The target is an HTH iclR-type domain-containing protein from Betaproteobacteria.

Target sequence, possibly a single domain: MATDSAFAQRWIHMLNGELRRLRLQCERLALNRVQDRLLHLIETEGTAGQLPIGAGLKSLAGQLGVTHEALYRCVANLVKAQRLQRSPLGLSMMNSA

Starting nanobody binder, numbered sequentially along the chain: QVQLVETGGGLVQAGGSLRLSCAASGNLSDDDWMGWYRQAPGKQRELVAAINYGGNPVYADSVQGRFTISRDNAKNAVYLQMNSLTPEDTAVYFCNAVRLDEYYGTPAEQYWGQGTQVTVSS

Here is the predicted structure of the unmutated complex.
């Protein structure tokens, strides 16, 4: 009885989380620029400006609906501008001065 | 060739602190990250913290604010100060050194230590 109610509440919370993620993905795909999609993803899926990319940039490019080459160039430019850092965690926003 | 040696693991009460140390023998590049992963029984190995040659750290969400990583480039060593420990921090902690492939963002060259057990009792 209590176990079934607790399970139902965890399931509802999980479903609400998935609906939120789906809504944010739809918003992201409406953006035209690769950089805008990337920054939106870091803001909405990352934590404190850090986005795990465990499977790498090719997989991330698929998630963003862009080519790997376009994402690589976007990331390289942001790193050169000291706005992003590559790390074992993934991508980290650098607070520009 | 790089060898990594961890020290500092052990048993500690919840709320307590431990400090892990890892020393590298051999030549690490200025492009290498050093850090710590952990693996609890029945779970996948996960990143805890890493720090680059310039001293810029990254942390997993679960340890942000409680753990501090630091690096001594002269000694080729990395340290993990673990505060406010909980039983959920219980795991084998592995020292790691890695160079990332810029094009793919995945490990290009990677070294692991033998692991040190950290046990947090309630």
């Amino acid at each position: 009885m209590a176990t079934d109610s607790a399970f139902a509440q965890r399931w509802i919370h999980m479903l609400n989380g998935e609906l939120r993620r789906l809504r944010l993905q739809c918003e992201r795909l409406a953006l035209n620029r690769v950089q805008d999609r990337l920054l939106h993803l870091i803001e909405t899926e990352g934590t404190a400006g850090q986005l795990p990319i465990g499977a790498g940039l090719k997989s991330l490019a698929g998630q963003l609906g862009v080519t790997h080459e376009a994402l690589y160039r976007c990331v390289a430019n942001l790193v050169k501008a000291q706005r992003l850092q590559r790390s074992p965690l993934g991508l980290s926003m650098m607070n520009s001065a | 060739q790089v060898q990594l040696v961890e020290t500092g693991g052990g048993l500690v009460q919840a709320g307590g602190s431990l400090r892990l140390s890892c020393a590298a023998s051999g030549n690490l590049s200025d492009d290498d990250w050093m850090g710590w992963y952990r693996q609890a029984p029945g779970k996948q190995r996960e990143l805890v913290a890493a720090i680059n040659y310039g001293g810029n750290p990254v942390y997993a969400d679960s340890v942000q604010g409680r753990f501090t990583i630091s690096r001594d480039n002269a000694k080729n060593a990395v340290y993990l100060q673990m505060n406010s420990l909980t039983p959920e921090d219980t795991a084998v902690y592995f020292c790691n050194a890695v160079r990332l492939d810029e094009y793919y963002g995945t490990p290009a060259e990677q070294y692991w230590g033998q692991g040190t057990q950290v046990t947090v009792s309630s």

None of these binders has been made or tested; all structures and binding effects are computed predictions.

How would binding shift if the binder took on V98→T + E102→D + Y104→D?

Prediction: It would likely weaken, so the starting design remains the baseline. All three mutations sit in CDR3. Position 98 loses a faint touch on target P88, and position 102 trades packing on target R86 for a backbone hydrogen bond. D104 keeps the backbone pairing with target L57, packs on target G56 and hydrogen-bonds to the target backbone at L57 and K58, but gives up the tyrosine's packing on target H68. The mutations' separate costs cannot be read from this mutant.

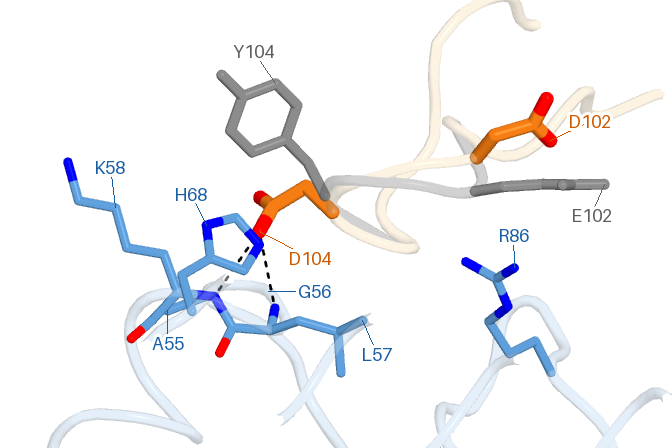
Y104→D and E102→D near target G56, L57, K58, H68 and R86, with old side chains gray, new ones orange and target residues blue. Each close-up shows one of several predicted models, with close polar atoms joined by dashes; the text counts only contacts that most of the models share.

Should E102→M + Y103→I + Y104→R be considered a downgrade from the baseline?

Prediction: Yes, a large one. No reliable bound arrangement emerges. In the baseline, binder E102 rests on target R86 and both tyrosines lie against target H68. Y103 also packs on target Y72 and hydrogen-bonds to target E69 and, through a backbone bond, H68. Removing both rings at once plausibly strips this patch of its support.

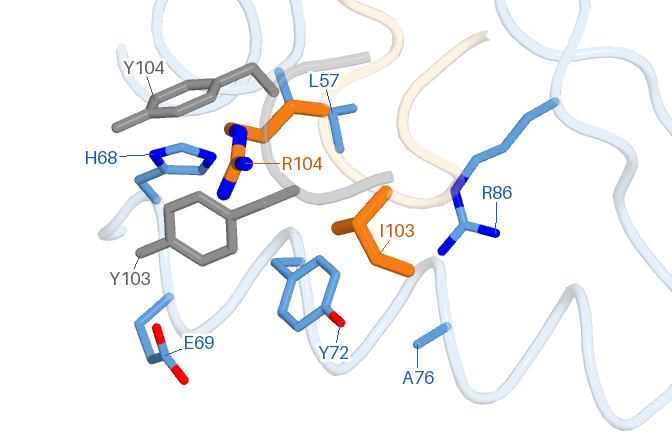
Y103→I and Y104→R overlaid on the baseline pose, near target L57, H68, E69 and Y72.

What is the expected effect of N52→I + Y59→V + Y103→F?

Prediction: Binding is expected to diminish sharply. The model cannot place this mutant with confidence. In CDR2, isoleucine cannot reproduce N52's hydrogen bond to target Q85, and valine replaces a residue with a backbone hydrogen bond to target Q50. Phenylalanine keeps the ring at 103 but lacks the hydroxyl that could bond to target E69. Any of these might matter.

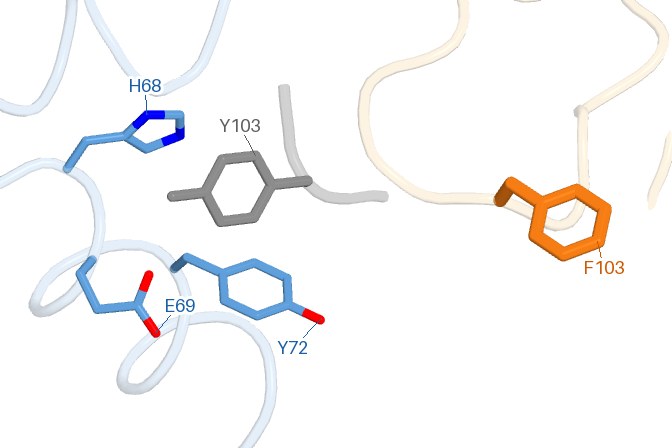
Y103→F overlaid on the baseline pose, near target H68, E69 and Y72.

How would binding respond to Y104→D alone?

Prediction: It would likely weaken. The aspartate again packs on target G56 and bonds to the backbone of target L57 and K58, while binder D101 and E102 gain backbone hydrogen bonds to target R86. Packing on target H68 is lost. The extra polar contacts apparently do not repay the missing ring, perhaps because burying a charge means shedding its water.

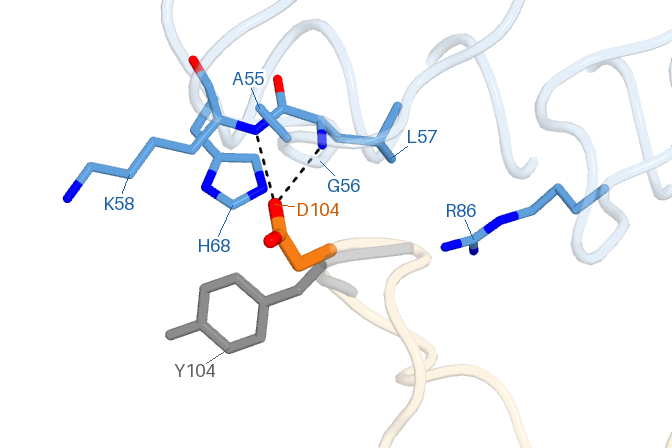
Y104→D near target G56, L57, K58 and H68.

Is Y103→V a step down from the baseline?

Prediction: Yes, a steep one. Valine loses the tyrosine's contacts with target H68, E69 and Y72, instead touching target A76 and forming a backbone hydrogen bond with target R86. Binder Y104 leaves target L57 and H68 for Y72 and R86, and framework D61 stops packing on target T47. Such widespread rearrangement suggests that Y103 holds the loop in place.

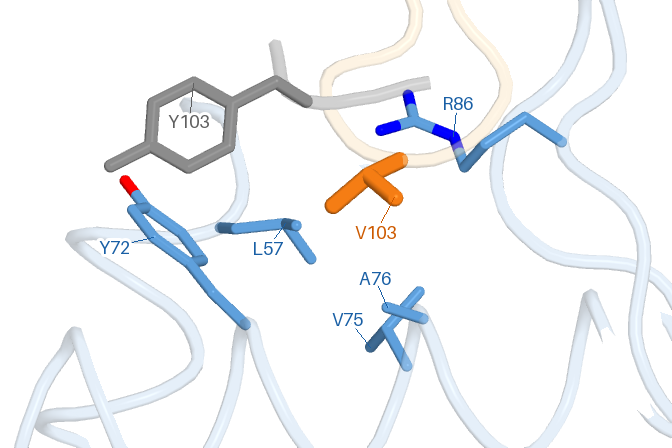
Y103→V, with the baseline binder overlaid on the mutant's pose, near target Y72, V75, A76 and R86.

What should we expect from V58→N + L100→R + E102→Q?

Prediction: Binding is expected to fall greatly. No dependable pose is found. Baseline V58 packs on target S87, L100 on target S87 and P88, and E102 on target R86. Two greasy side chains become polar, and a positive charge arrives near the target's arginine. Either could be costly, though neither is isolated here.

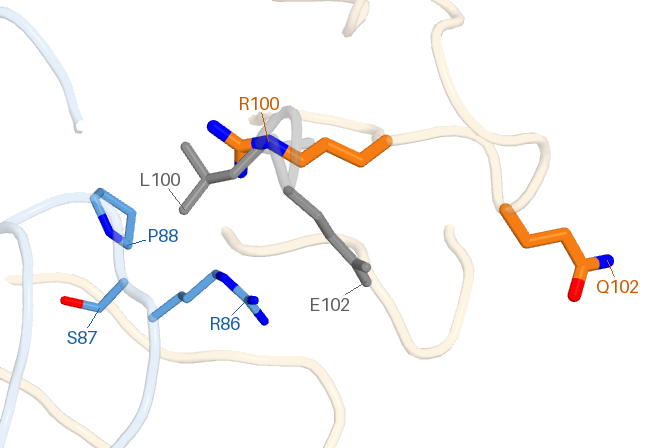
L100→R and E102→Q overlaid on the baseline pose, near target R86, S87 and P88.

How would binding shift with Y59→A?

Prediction: It would probably not shift, and the mutation is not kept. This CDR2 tyrosine makes a backbone hydrogen bond with target Q50, whereas alanine only grazes target Q50 and L89. Neither the ring nor that bond seems to contribute much.

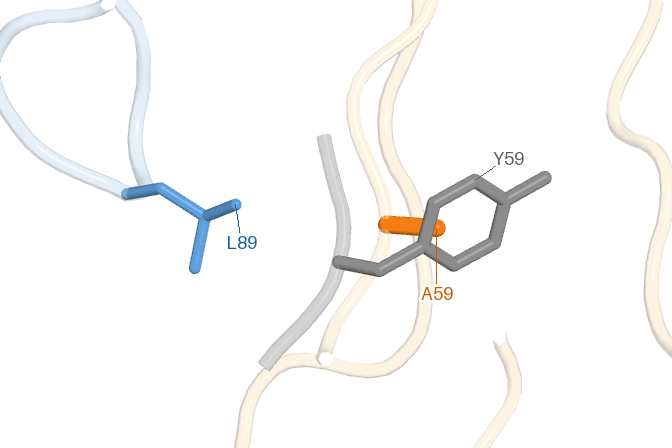
Y59→A near target L89.

Should Y103→I count as a downgrade?

Prediction: Yes, a severe one. This single mutation leaves the binder without a credible pose. Like valine, isoleucine is hydrophobic and branches near the backbone, offering neither a flat ring for target H68 and Y72 nor a hydroxyl for target E69. Hydrophobicity alone appears insufficient here.

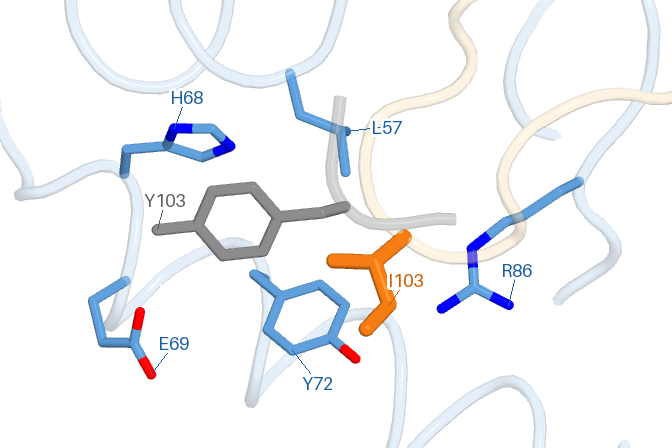
Y103→I overlaid on the baseline pose, near target H68, E69 and Y72.

What is the expected effect of W33→L?

Prediction: Binding is expected to diminish greatly. The modelled complex becomes unreliable. In the baseline, this CDR1 tryptophan spreads across target Q85, S87 and P88, where a strand turns into a loop. Leucine is probably too small to cover that surface, and it lacks the aromatic face that prolines often rest against.

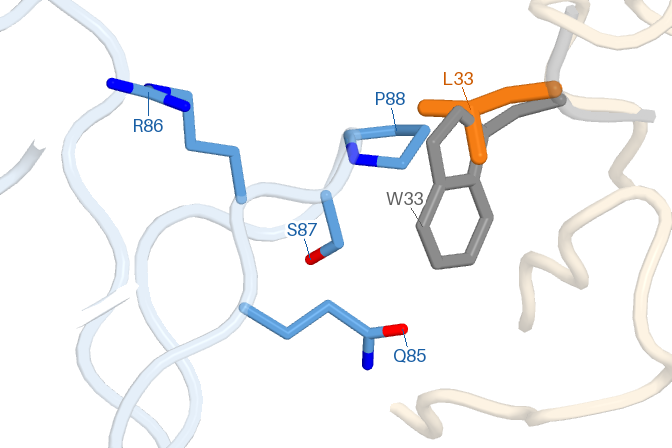
W33→L overlaid on the baseline pose, near target Q85, S87 and P88.

How would binding change if the binder took on G105→A?

Prediction: It would probably strengthen, and this mutant becomes the baseline. The CDR3 glycine only brushes target I53 and L57, while alanine packs against target L57 and R86. Its methyl group seems to occupy space left empty beside a hydrophobic patch, and may also stiffen the loop.

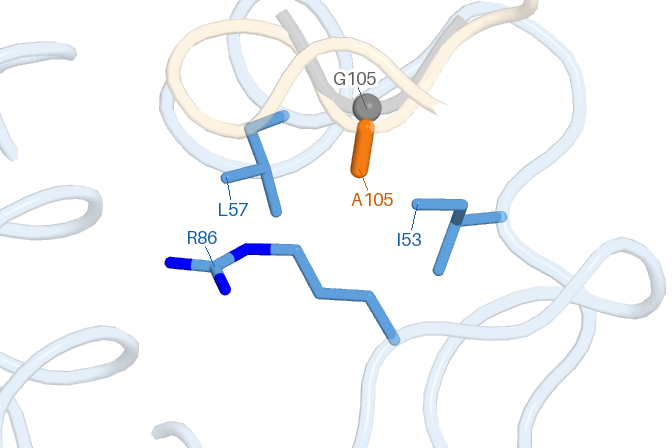
G105→A near target I53, L57 and R86.

Is L100→T a downgrade from this baseline, which carries A105?

Prediction: Yes, a major one. The mutant has no convincing placement on the target. Baseline L100, in CDR3, lies along target R86, S87 and P88. Threonine is shorter and partly polar, so it probably cannot fill the same space against that loop.

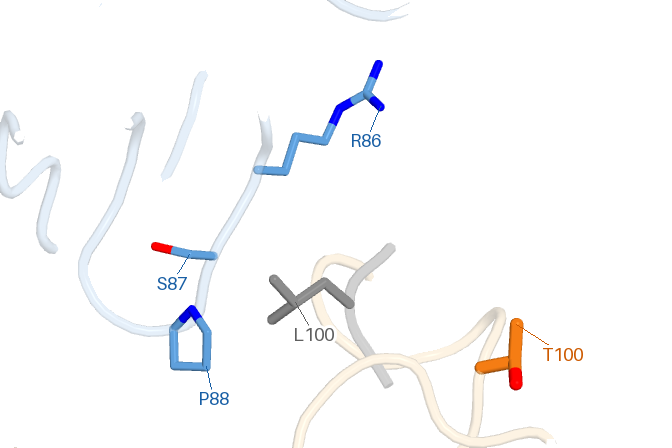
L100→T overlaid on the baseline pose, near target R86, S87 and P88.

What would N56→A + E102→Q + A105→M be expected to do?

Prediction: They are expected to enhance binding, and all three pass into the new baseline. Methionine retains the packing on target L57 and R86 and extends it to target I53, G90 and L91. Q102 rests on target R86 as glutamate did, and CDR2 position 56 remains marginal, near target Q85. Binder V98 now packs on target P88, while L100 releases target R86. A flexible side chain filling a largely hydrophobic pocket is the likeliest explanation, but methionine's share is not isolated.

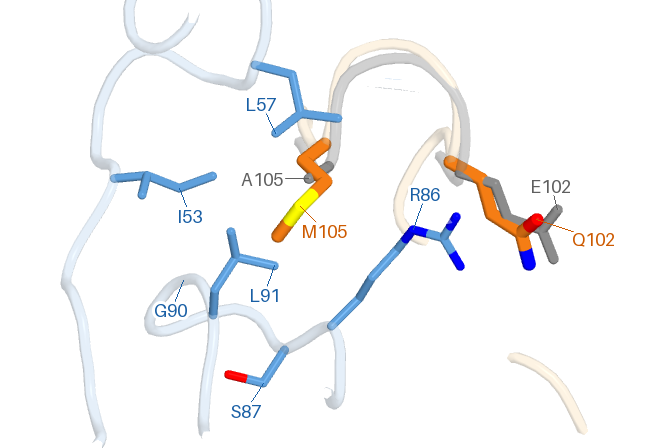
A105→M and E102→Q near target I53, L57, R86, G90 and L91.

How would binding shift with Y104→R?

Prediction: It would likely weaken greatly. Arginine preserves the backbone pairing with target L57 but packs on target Y72 instead of H68. Binder Y103 also loses its hold on target H68, and Q102 swaps packing on target R86 for a backbone hydrogen bond. With either charge at 104 now faring worse, the tyrosine's fit against the histidine looks important.

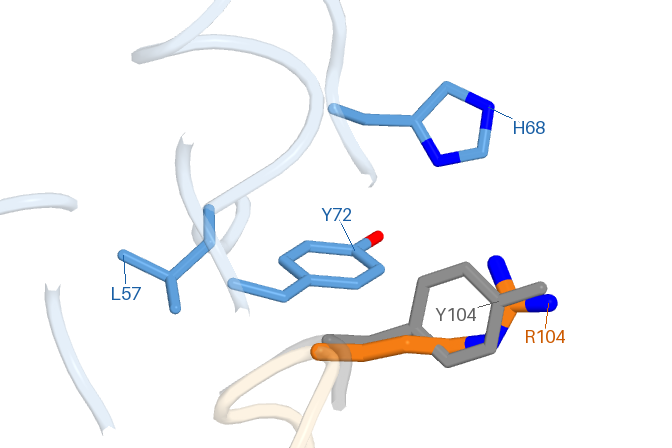
Y104→R near target L57, H68 and Y72.

Should A50→F + A56→L + V58→P be considered a downgrade?

Prediction: Yes, a substantial one. These CDR2 mutations yield no trustworthy complex. Baseline A50 sits against target P88, V58 packs on target S87 and L89, and A56 hardly reaches target Q85. Phenylalanine may crowd the target's proline, or the new proline may distort the binder's strand; the combination leaves the cause open.

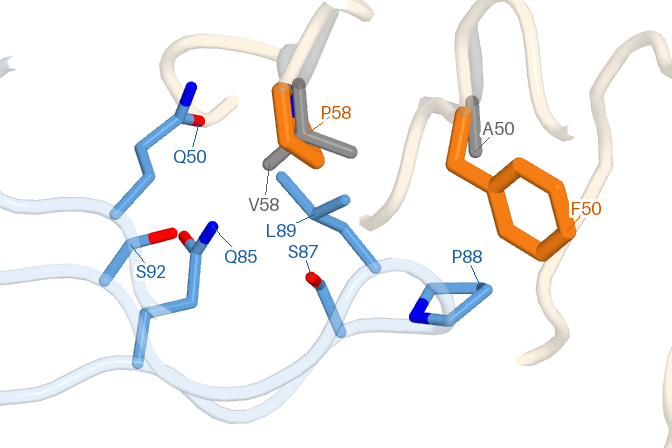
V58→P and A50→F overlaid on the baseline pose, near target S87, P88 and L89.

What is the expected effect of W33→F + Y59→F + T106→V?

Prediction: Binding is expected to drop steeply. The model settles on no firm pose. Binder T106 only skims target A55 and G56, and Y59, bonded to target Q50, earlier tolerated alanine. Suspicion therefore falls on the smaller ring at 33, which may not span target Q85, S87 and P88, although this remains an inference.

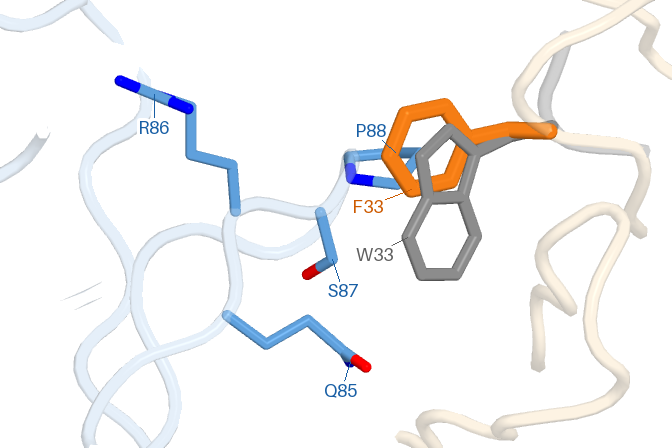
W33→F overlaid on the baseline pose, near target Q85, S87 and P88.

How would binding respond to Q102→E + Y104→D + M105→G?

Prediction: It would likely weaken greatly. Glycine gives up methionine's pocket, barely reaching target I53 and R86. D104 again exchanges packing on target H68 for contacts with target G56, L57 and K58. E102 hydrogen-bonds to target Y72 and, through a backbone bond, to R86. As before, added hydrogen bonds do not seem to compensate for lost packing.

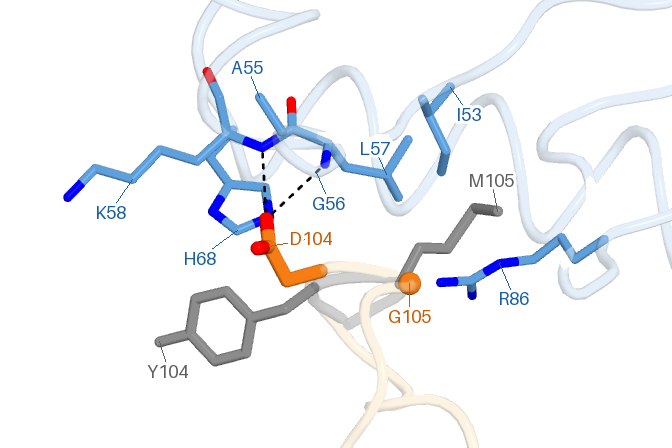
Y104→D and M105→G near target I53, G56, L57, K58, H68 and R86.

Does Q102→D amount to a downgrade?

Prediction: No, essentially a lateral move, so Q102 stays. Aspartate keeps the packing on target R86 and adds a salt bridge to it. The contacts do not explain why this brings no gain, though the cost of pulling water from both charges may offset their attraction.

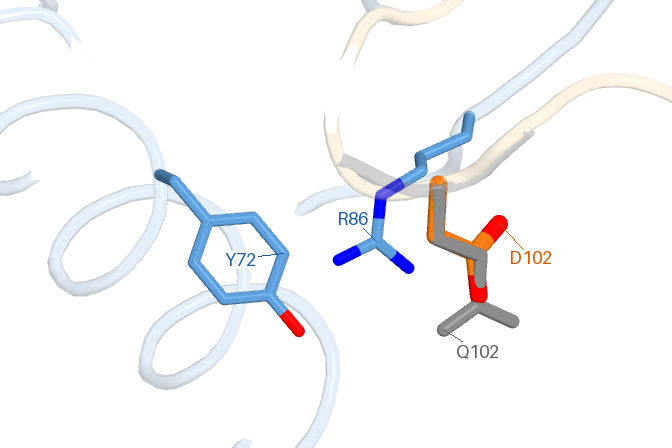
Q102→D near target Y72 and R86.

What should we expect from N52→V + V58→I + L100→Y?

Prediction: Binding is expected to diminish sharply. No well-defined pose results. In this baseline, N52 only grazes target Q85, V58 packs on target S87 and L89, and L100 on target S87 and P88. Larger side chains at 58 and 100 may overfill the space around the target loop, but valine at 52 could also contribute.

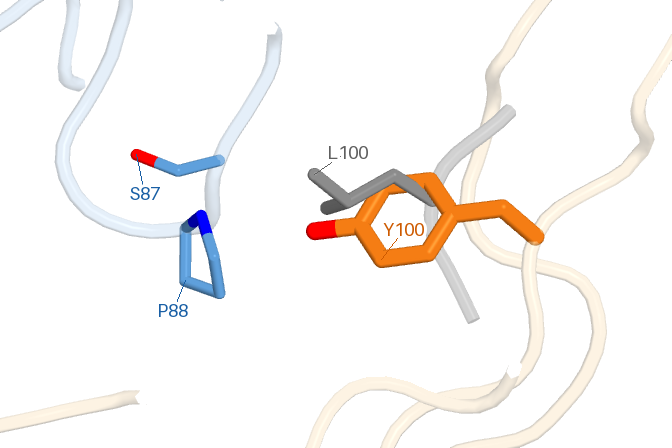
L100→Y overlaid on the baseline pose, near target S87 and P88.

The best design differs from the start by N56→A + E102→Q + G105→M. It is predicted to bind far better, with moderate confidence in the modelled interface.

Final sequence: QVQLVETGGGLVQAGGSLRLSCAASGNLSDDDWMGWYRQAPGKQRELVAAINYGGAPVYADSVQGRFTISRDNAKNAVYLQMNSLTPEDTAVYFCNAVRLDQYYMTPAEQYWGQGTQVTVSS

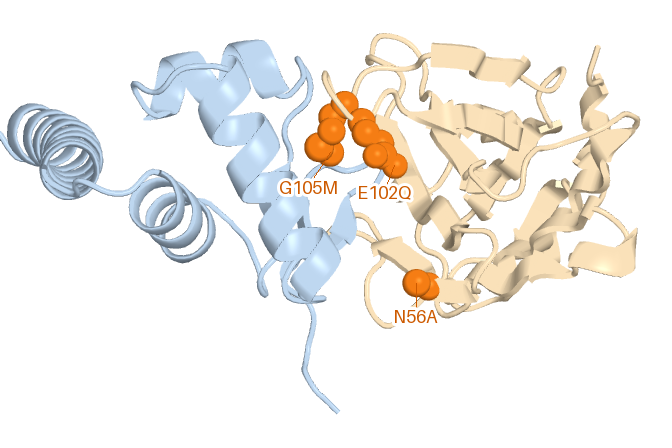
The final complex, with the target pale blue, the binder pale orange and side chains that differ from the start shown as orange spheres.

The predictions favor a binder that fits closely around the target's S87–P88–L89 loop, using a broad tryptophan at 33 and a leucine at 100, supported by L47, A50, V58 and V98. Against the target's helical face, they favor tyrosines at binder 103 and 104: the first meets target H68, E69 and Y72, and the second packs on target H68 while pairing its backbone with target L57. Binder 105 offers the clearest room for gain, with alanine preferred to glycine and methionine, in the best design, reaching target I53, L57 and L91. Binder 102 accepts glutamine or aspartate, and 59 can do without its ring.

The predictions argue against shrinking binder 33 or 100, putting branched aliphatic side chains at 103, or placing a charge at 104. Across these mutants, well-fitted aromatic and hydrophobic packing appears to count for more than additional hydrogen bonds or a salt bridge.